Student: The target is the copper chaperone PCu(A)C from Devosia: MKNLILAALVGGWATTVFGAELPMMLVDDLMVEEAWARVKPDGVEVYLVINNRNLTGVGPLGIEVPGATMTQVVRSDGGTFEPTLPPHAELYMQPGGVRVEATGISVGGKVPVSVSLGEARVTFNARILGAGEPPPDHHDYDHS

The starting design is an antibody Fv: VH: QITLKESGPTLVKPTQTLTLTCTFSGFSLSNGGIIVSWIRQPPGKALEWLASIYGRDKKFYNPSLKSRLTVTKDTSKNQVVLTMTNMDPVDTATYYCARMDFEGLDYWGQGTLVTVSS VL: DIQMTQSPSSLSTSVGDRVTITCRASQDIRIFLAWYQQKPGKAPKLLIYDATSLQSGVASRFSGSGSGTDFTFTISSLQPEDVATYFCQQLYGVSYTFGQGTKLEIK

Backbone model:
């Protein structure tokens, strides 16, 4: 059983935030805004929206699906990478685009996802879309 | 296939406003993490970033030039438009549009030379 | 603004030689550095991103190293088609500053 500890502003090294609903702030103005998923034969595909509102670049980001035997972030052309986000950049994932592929996991209705930057980490659940359900609207009122 | 192409005037008089259009295909600005950027290169000199626009209408400008620059988009036409006011002979350069993602400027247009001269 | 100082400004060497080009940032930019190749009359081509990562479709003789303020671009064995100007670019600060370039020629 994984136990993650919610840590508020504590003088120290690592910040861990658990169980909060999206959007969540990882560090400073780096936001995880949305998370959704589709079930695949041997795992899941996860789609995140991560927004770097800072004046400097952030990354590389770590992205994991706890319980999966393998998790990779994949480009539209199939290559894998560890995302970095230039200042003000947004990483918007979608089917056929940038996406998280996790294999070796069987899920019941929620997909746990962990995003990390250095020692900072947040964990949340991605909602599994039903058959024919459209992906969430990714428009962000604060950005338009 | 991803392509970008710049269009607009090649000769502009001092004080006039330059308007350049980038027409692209093979990607959408609604694909998050995708940015269209404008970059210029004066003859024989370094590249200089001018402005970027995201599909969610977020816009960023080079701070040294921001009072002179406007970038807009037309998603129905797959176009991004750069406007630069009060042109001066020192603004003579090849102007590029390029796609930027988290890796850098991975696809570039061929560029268009804009000469500012009376 | 973050200044990018690139050296040398030009380099002439022989086919098969190792080529090394350096880029220094005026402040810590961590790994947010890209390397580009630009041939005359053409747009730049991205070769290396995140300081060390090879762009898809780029020959393995190209490599990058470094972090923080000091970065190195290497061609392990120079080929005739590598004649070009090479630029670094920082993507850490909002101005996305480029180096002035290194013109590479073959003797």
């Amino acid at each position: 059983m994984k136990n993650l500890i919610l840590a508020a502003l504590v003088g120290g090294w690592a910040t861990t935030v658990f169980g909060a609903e999206l959007p969540m702030m990882l560090v400073d103005d780096l936001m995880v805004e949305e998370a959704w998923a589709r079930v695949k034969p041997d795992g899941v595909e996860v789609y995140l929206v991560i927004n770097n509102r800072n004046l400097t670049g952030v990354g590389p980001l770590g992205i994991e699906v706890p319980g999966a035997t393998m998790t990779q972030v994949v480009r539209s052309d199939g290559g894998t990478f560890e995302p970095t986000l230039p200042p003000h950049a947004e990483l918007y994932m979608q089917p056929g685009g940038v996406r998280v592929e996790a294999t070796g996991i069987s899920v019941g209705g929620k997909v746990p996802v962990s995003v990390s930057l250095g020692e900072a980490r947040v964990t949340f659940n991605a909602r599994i879309l039903g058959a024919g359900e459209p992906p969430p609207d990714h428009h962000d009122y604060d950005h338009s | 296939q991803i392509t970008l192409k710049e269009s607009g005037p090649t000769l502009v008089k001092p004080t006039q406003t330059l308007t350049l259009t980038c027409t692209f295909s093979g990607f959408s600005l609604s694909n998050g993490g995708i940015i269209v950027s404008w970059i210029r290169q004066p003859p024989g000199k370094a590249l200089e970033w001018l402005a970027s626009i995201y599909g969610r209408d977020k816009k960023f400008y080079n701070p040294s030039l921001k009072s002179r620059l406007t970038v807009t988009k037309d998603t129905s036409k797959n176009q991004v438009v750069l406007t630069m006011t009060n042109m001066d002979p020192v603004d003579t350069a090849t102007y590029y549009c390029a796609r930027m993602d988290f890796e850098g400027l991975d696809y570039w247009g061929q560029g268009t030379l804009v000469t500012v001269s009376s | 603004d973050i200044q990018m100082t690139q050296s040398p400004s030009s380099l002439s060497t022989s086919v098969g030689d190792r080529v090394t080009i350096t880029c220094r940032a005026s402040q810590d930019i961590r790994i947010f550095l890209a390397w580009y190749q630009q041939k005359p009359g053409k747009a730049p081509k991205l070769l290396i991103y995140d300081a060390t990562s090879l762009q898809s479709g780029v020959a393995s003789r190209f490599s990058g190293s470094g972090s923080g303020t000091d970065f190195t671009f290497t061609i392990s064995s120079l080929q005739p088609e590598d004649v070009a100007t090479y630029f670094c670019q920082q993507l850490y600060g909002v101005s996305y500053t480029f180096g002035q370039g290194t013109k590479l020629e073959i003797k």

Where do they meet?

Tutor: Every structure and binding effect here is a prediction, with no measurement behind it. Numbering runs sequentially along each chain, not by an antibody scheme. The light chain lies against the target's L55 to G59 loop and its T84 to P87 stretch. The heavy chain covers target H88 and A89 and a hydrophobic patch of F81, L91 and V98, and forms salt bridges with target E33, E90 and R75.

Student: What happens with heavy-chain G55→S / light-chain G93→T?

Tutor: Heavy-chain G55 has no stable target contact, and light-chain G93 only grazes target L55 and P87. The design ranks far better and becomes the parent sequence. The serine brushes target E90 and the threonine brushes L55, T56 and P87, while light-chain V94 loses its packing against L55. These small changes hardly explain the gain. Replacing glycines may stiffen the loops, but neither replacement can be credited alone.

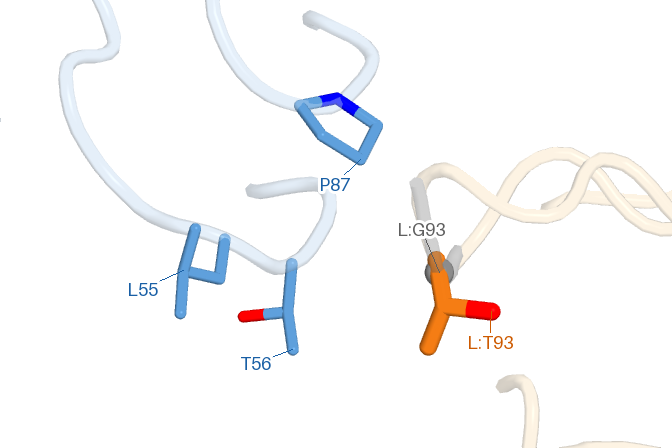
Light-chain G93→T, with the old residue in gray, the new one in orange, and target L55, T56 and P87 in blue. These views use one predicted model apiece and draw its polar contacts as dashes; the text goes by what most predictions agree on, which may be fewer bonds.

Student: And light-chain F32→V?

Tutor: F32 rests against target G57, V58 and T84. With valine, the design is far less likely to bind, by the model, so F32 stays. No reliable bound arrangement emerges. The broad ring probably spans two target loops in a way a short, branched side chain cannot.

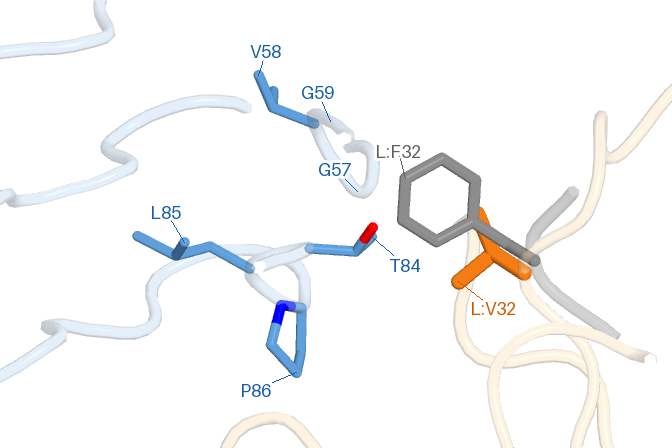
Light-chain F32→V beside target G57, V58 and T84.

Student: What about heavy-chain G32→I / F102→Y?

Tutor: G32 skims target E90 and Y92, and F102 packs against L91. The design ranks about the same and is not kept. The isoleucine meets target E90, Y92 and H138. The tyrosine covers L91 and V98 and hydrogen-bonds to the target Y92 backbone, and heavy-chain M100 reaches P86. The cost of burying polar groups may offset the added contacts.

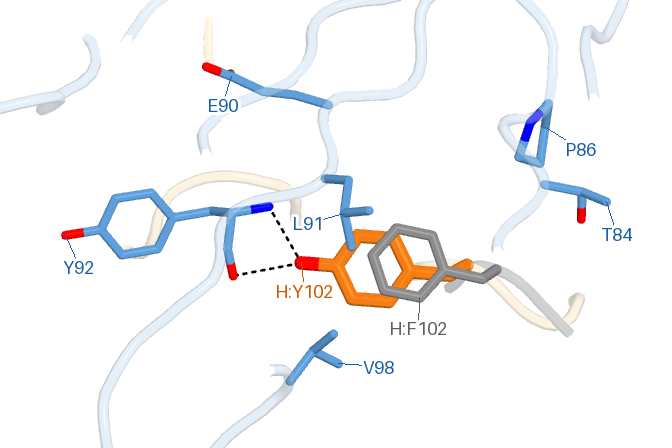
Heavy-chain F102→Y with target L91, Y92 and V98.

Student: How does light-chain R30→T / Y96→L fare?

Tutor: In the parent sequence, R30 just reaches target G57, and Y96 just reaches P86 and P87. Predicted binding is essentially unchanged, and the parent sequence stands. Neither new residue holds a target contact, though light-chain F32 gains packing against L85. The lost contacts were probably too light to matter much.

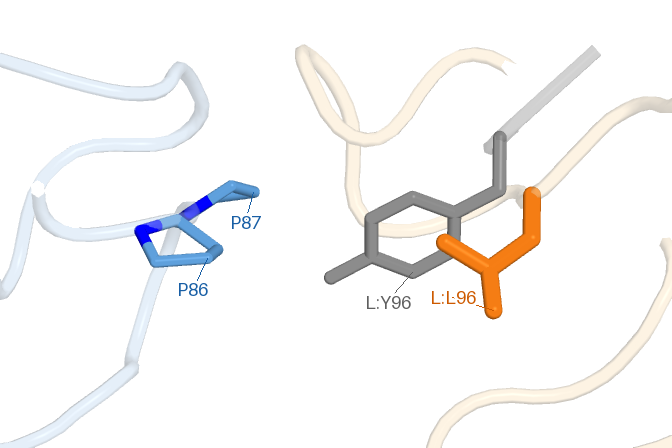
Light-chain Y96→L near target P86 and P87.

Student: And heavy-chain G104→S / light-chain Y96→L?

Tutor: G104 has no lasting target contact, and Y96 grazes those two target prolines. This design is comparable by the score, and neither replacement is adopted. Neither new side chain engages the target, which again suggests that this tyrosine ring is dispensable.

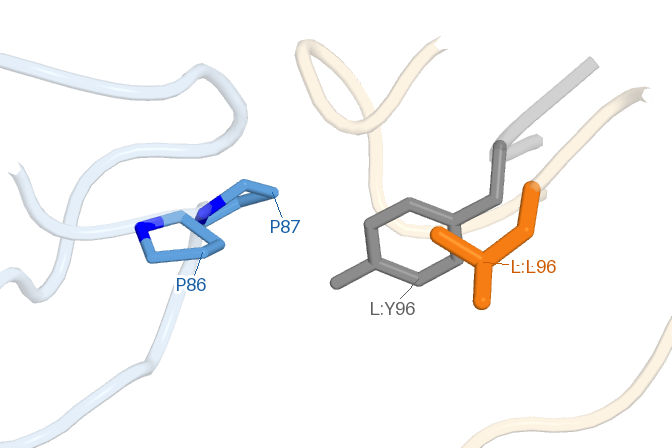
Light-chain Y96→L alongside target P86 and P87.

Student: What does heavy-chain F60→S do?

Tutor: F60 leans on target H88. The design ranks level with the parent sequence, which stays. Serine hydrogen-bonds to H88, heavy-chain K58 packs against that histidine, and heavy-chain S55 bonds to target E90. Histidine accepts both ring packing and polar partners, so one may substitute for the other.

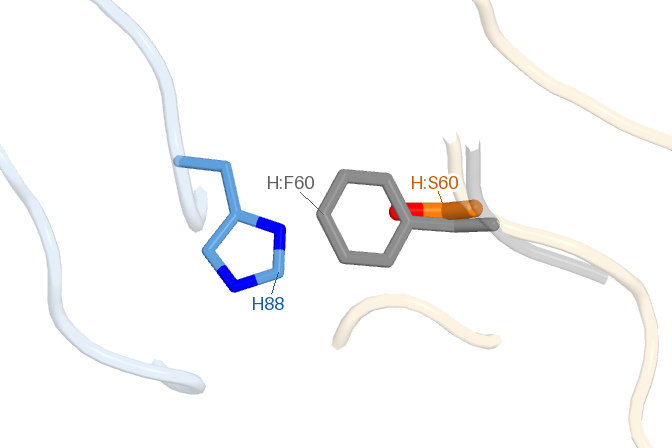
Heavy-chain F60→S next to target H88.

Student: And heavy-chain F60→R / F102→L?

Tutor: F60 contacts target H88, and F102 contacts L91. The design is about as likely to bind, by the model, and is set aside. Arginine both packs against and hydrogen-bonds to H88, leucine sits against target P86 and L91, and heavy-chain E103 picks up target F81. The patch around L91 seems to accept an aliphatic side chain as well as a ring.

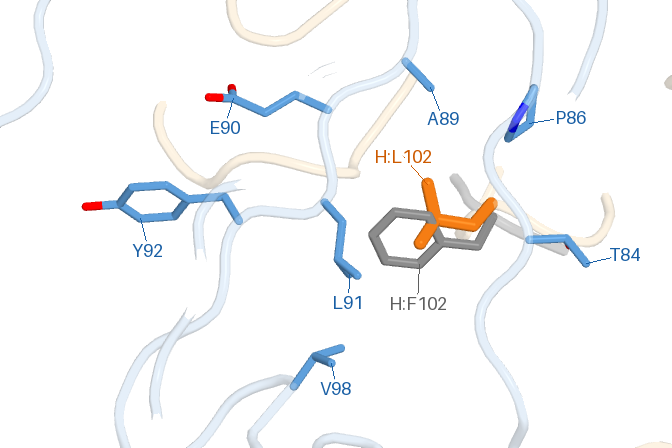
Heavy-chain F102→L with target P86, L91 and V98.

Student: What about light-chain Y92→W?

Tutor: This tyrosine lies over target T56 and G57, with a backbone-to-backbone hydrogen bond to G57. The ranking hardly moves, so tyrosine remains. Tryptophan makes the same contacts. The bond uses no side-chain atoms, and the larger ring apparently finds nothing extra.

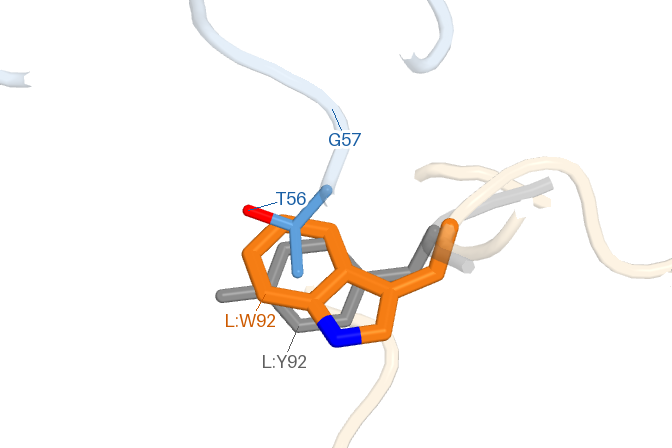
Light-chain Y92→W beside target T56 and G57.

Student: How about heavy-chain S55→R / D101→F?

Tutor: S55 lightly touches target E90, as D101 does P86. Expected binding is similar, and the parent sequence is retained. Arginine forms a salt bridge with E90, and phenylalanine packs against target V98. Both look suitable, and the contacts do not explain the lack of gain.

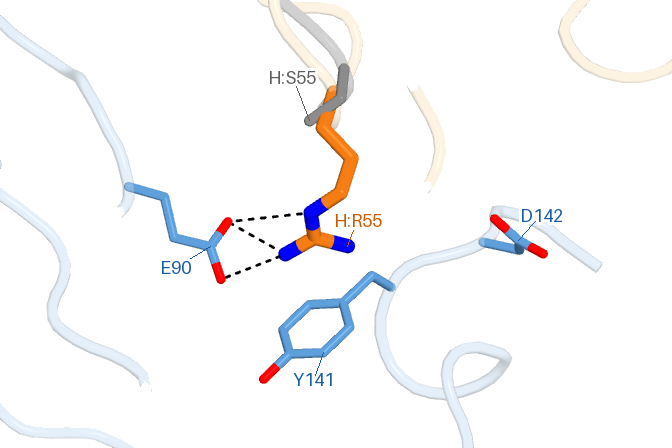
Heavy-chain S55→R with target E90, Y141 and D142.

Student: And heavy-chain Y54→V?

Tutor: Y54 presses against target H88 and A89. The design is on a par by the score and is not carried forward. Valine only grazes target H88 and D140, while heavy-chain R56 gains a backbone hydrogen bond to D140. That bond may compensate for the lost packing.

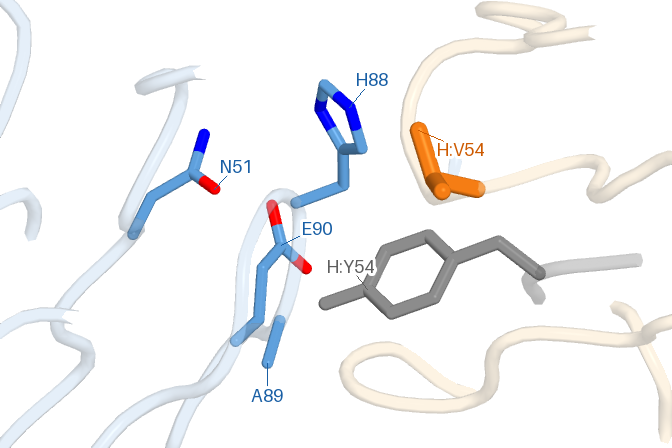
Heavy-chain Y54→V near target H88 and A89.

Student: What happens with heavy-chain I34→V?

Tutor: I34 makes no persistent contact with the target. The design is expected to be a stronger binder and becomes the parent sequence. Valine has no such contact either, but heavy-chain I35 now packs against target A89, and heavy-chain S55 hydrogen-bonds to E90. The smaller side chain plausibly lets nearby loops settle against the target.

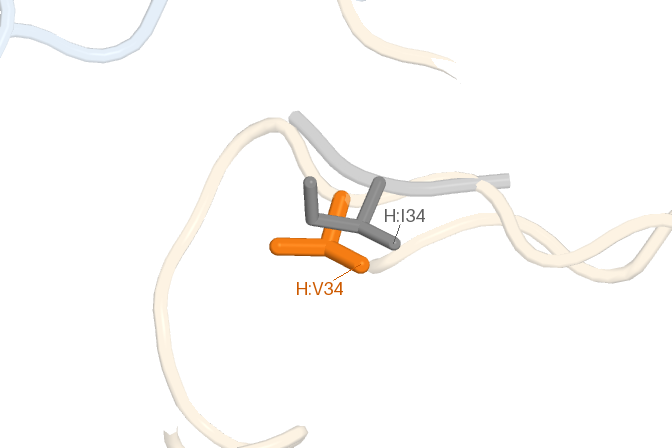
Heavy-chain I34→V, with no target residue close enough to be drawn.

Student: And light-chain S56→L / Y92→W?

Tutor: S56 hydrogen-bonds to target D77, and light-chain Y92 covers target T56 and G57. The design ranks about equally, leaving the parent sequence as it is. Leucine trades the hydrogen bond for packing against D77, and tryptophan again preserves the packing and backbone bond. The bond to D77 therefore looks optional.

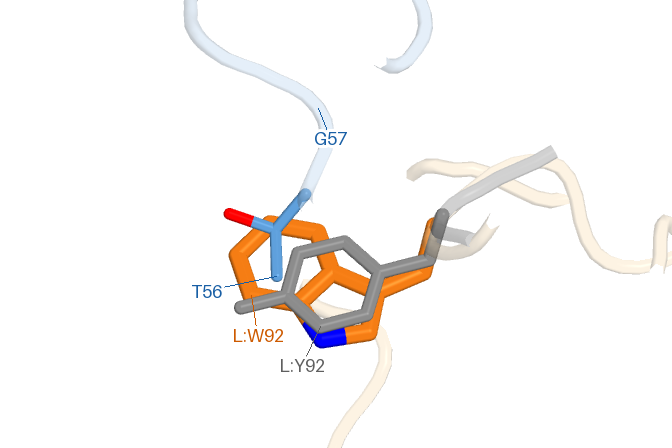
Light-chain Y92→W with target T56 and G57.

Student: What about light-chain I31→V / F32→V?

Tutor: I31 brushes target P60 and T84, while F32 lies against G57, V58 and T84. The design is far inferior by the score and is dropped. Its placement on the target is too uncertain to assign contacts. F32→V alone has a similar effect, so losing the ring is probably enough, and the part played by I31→V is unknown.

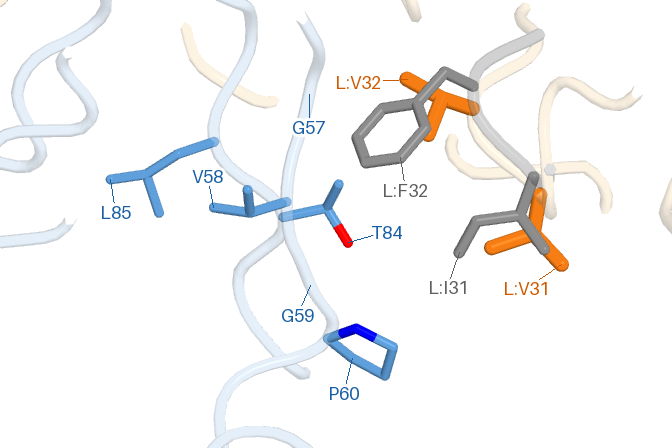
Light-chain I31→V / F32→V beside target G57, V58, P60 and T84.

Student: How does heavy-chain R56→Y fare?

Tutor: R56 forms salt bridges with target E33 and E90 and packs against N51. The design is less likely to bind, by the model, so arginine stays. Tyrosine hydrogen-bonds to E90 and packs against E90, H139 and H143, but the salt bridges vanish, as does the bond from heavy-chain S55 to E90. A neutral ring seems a poor substitute for positive charge between two carboxylates.

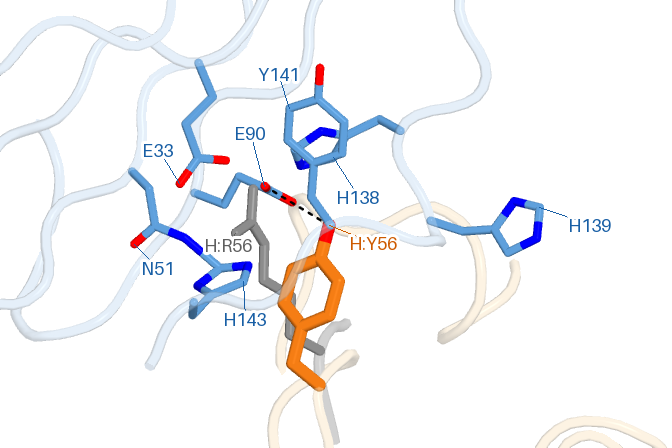
Heavy-chain R56→Y with target E33, E90, H139 and H143.

Student: And heavy-chain F60→T?

Tutor: F60 still rests on target H88. The result is a near tie in rank, and phenylalanine is retained. Threonine only skims H88, while heavy-chain K58 packs against it, perhaps compensating. Heavy-chain Y54 loses its bond to the target P87 backbone and its packing against A89, and heavy-chain R56 comes near the like-charged target R53, all without an evident net cost.

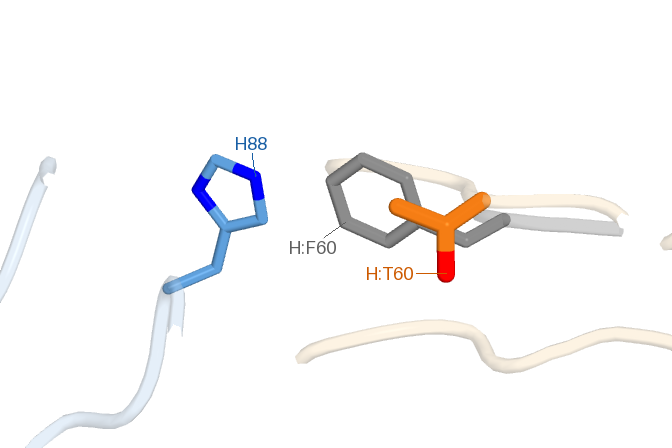
Heavy-chain F60→T beside target H88.

Student: What about heavy-chain R56→T?

Tutor: R56 pairs with target E33 and E90 and lies against N51. This design is expected to be a weaker binder and is not kept. Threonine holds no target contact. Heavy-chain G33 and S55 also lose their hydrogen bonds to E90, and heavy-chain I35 leaves A89. With both a large and a small neutral replacement ranking worse, arginine's charge and reach probably matter.

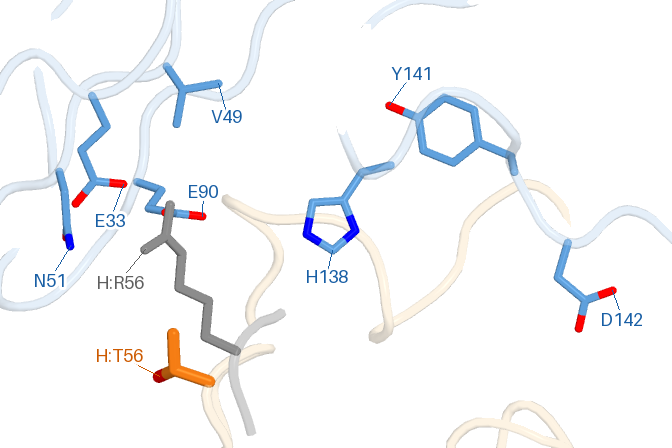
Heavy-chain R56→T with target E33, N51 and E90.

Student: Which design ranks best overall?

Tutor: The one carrying heavy-chain I34→V / G55→S and light-chain G93→T. It ranks far better than the start, and its interface is predicted with confidence. Its sequence is: VH: QITLKESGPTLVKPTQTLTLTCTFSGFSLSNGGVIVSWIRQPPGKALEWLASIYSRDKKFYNPSLKSRLTVTKDTSKNQVVLTMTNMDPVDTATYYCARMDFEGLDYWGQGTLVTVSS VL: DIQMTQSPSSLSTSVGDRVTITCRASQDIRIFLAWYQQKPGKAPKLLIYDATSLQSGVASRFSGSGSGTDFTFTISSLQPEDVATYFCQQLYTVSYTFGQGTKLEIK

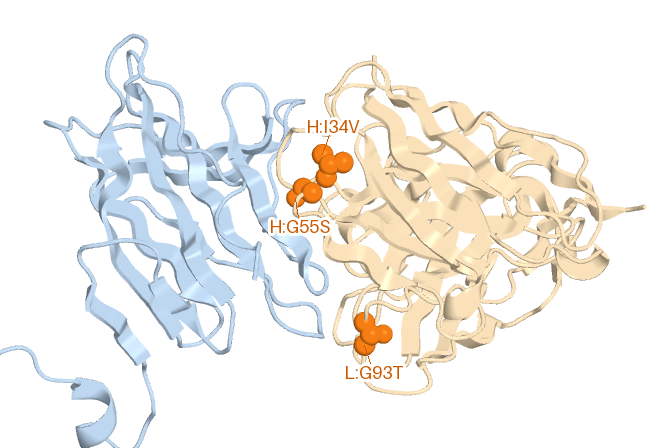
The whole final complex, with the target pale blue, the binder pale orange, and side chains that differ from the start as orange spheres.

Student: What does this target want from a binder?

Tutor: The predictions favor a broad ring at light-chain 32, against target G57, V58 and T84, and a long, positive side chain at heavy-chain 56, between target E33 and E90. They also favor valine at heavy-chain 34, probably acting indirectly, and the combination of serine at heavy-chain 55 with threonine at light-chain 93.

Around these, the modelled interface places a hydrophobic side chain at heavy-chain 102 against target L91, and tyrosine or tryptophan at light-chain 92 over target T56 and G57. Heavy-chain E103 and light-chain Y49 engage target R75, and light-chain D50 engages T84, though no replacement tests those three. Heavy-chain 60 accepts varied side chains, and heavy-chain 54 and light-chain 96 tolerate smaller ones.

The predictions argue against shrinking light-chain F32 to valine, removing the charge of heavy-chain R56, or assuming that extra contacts alone make a better design.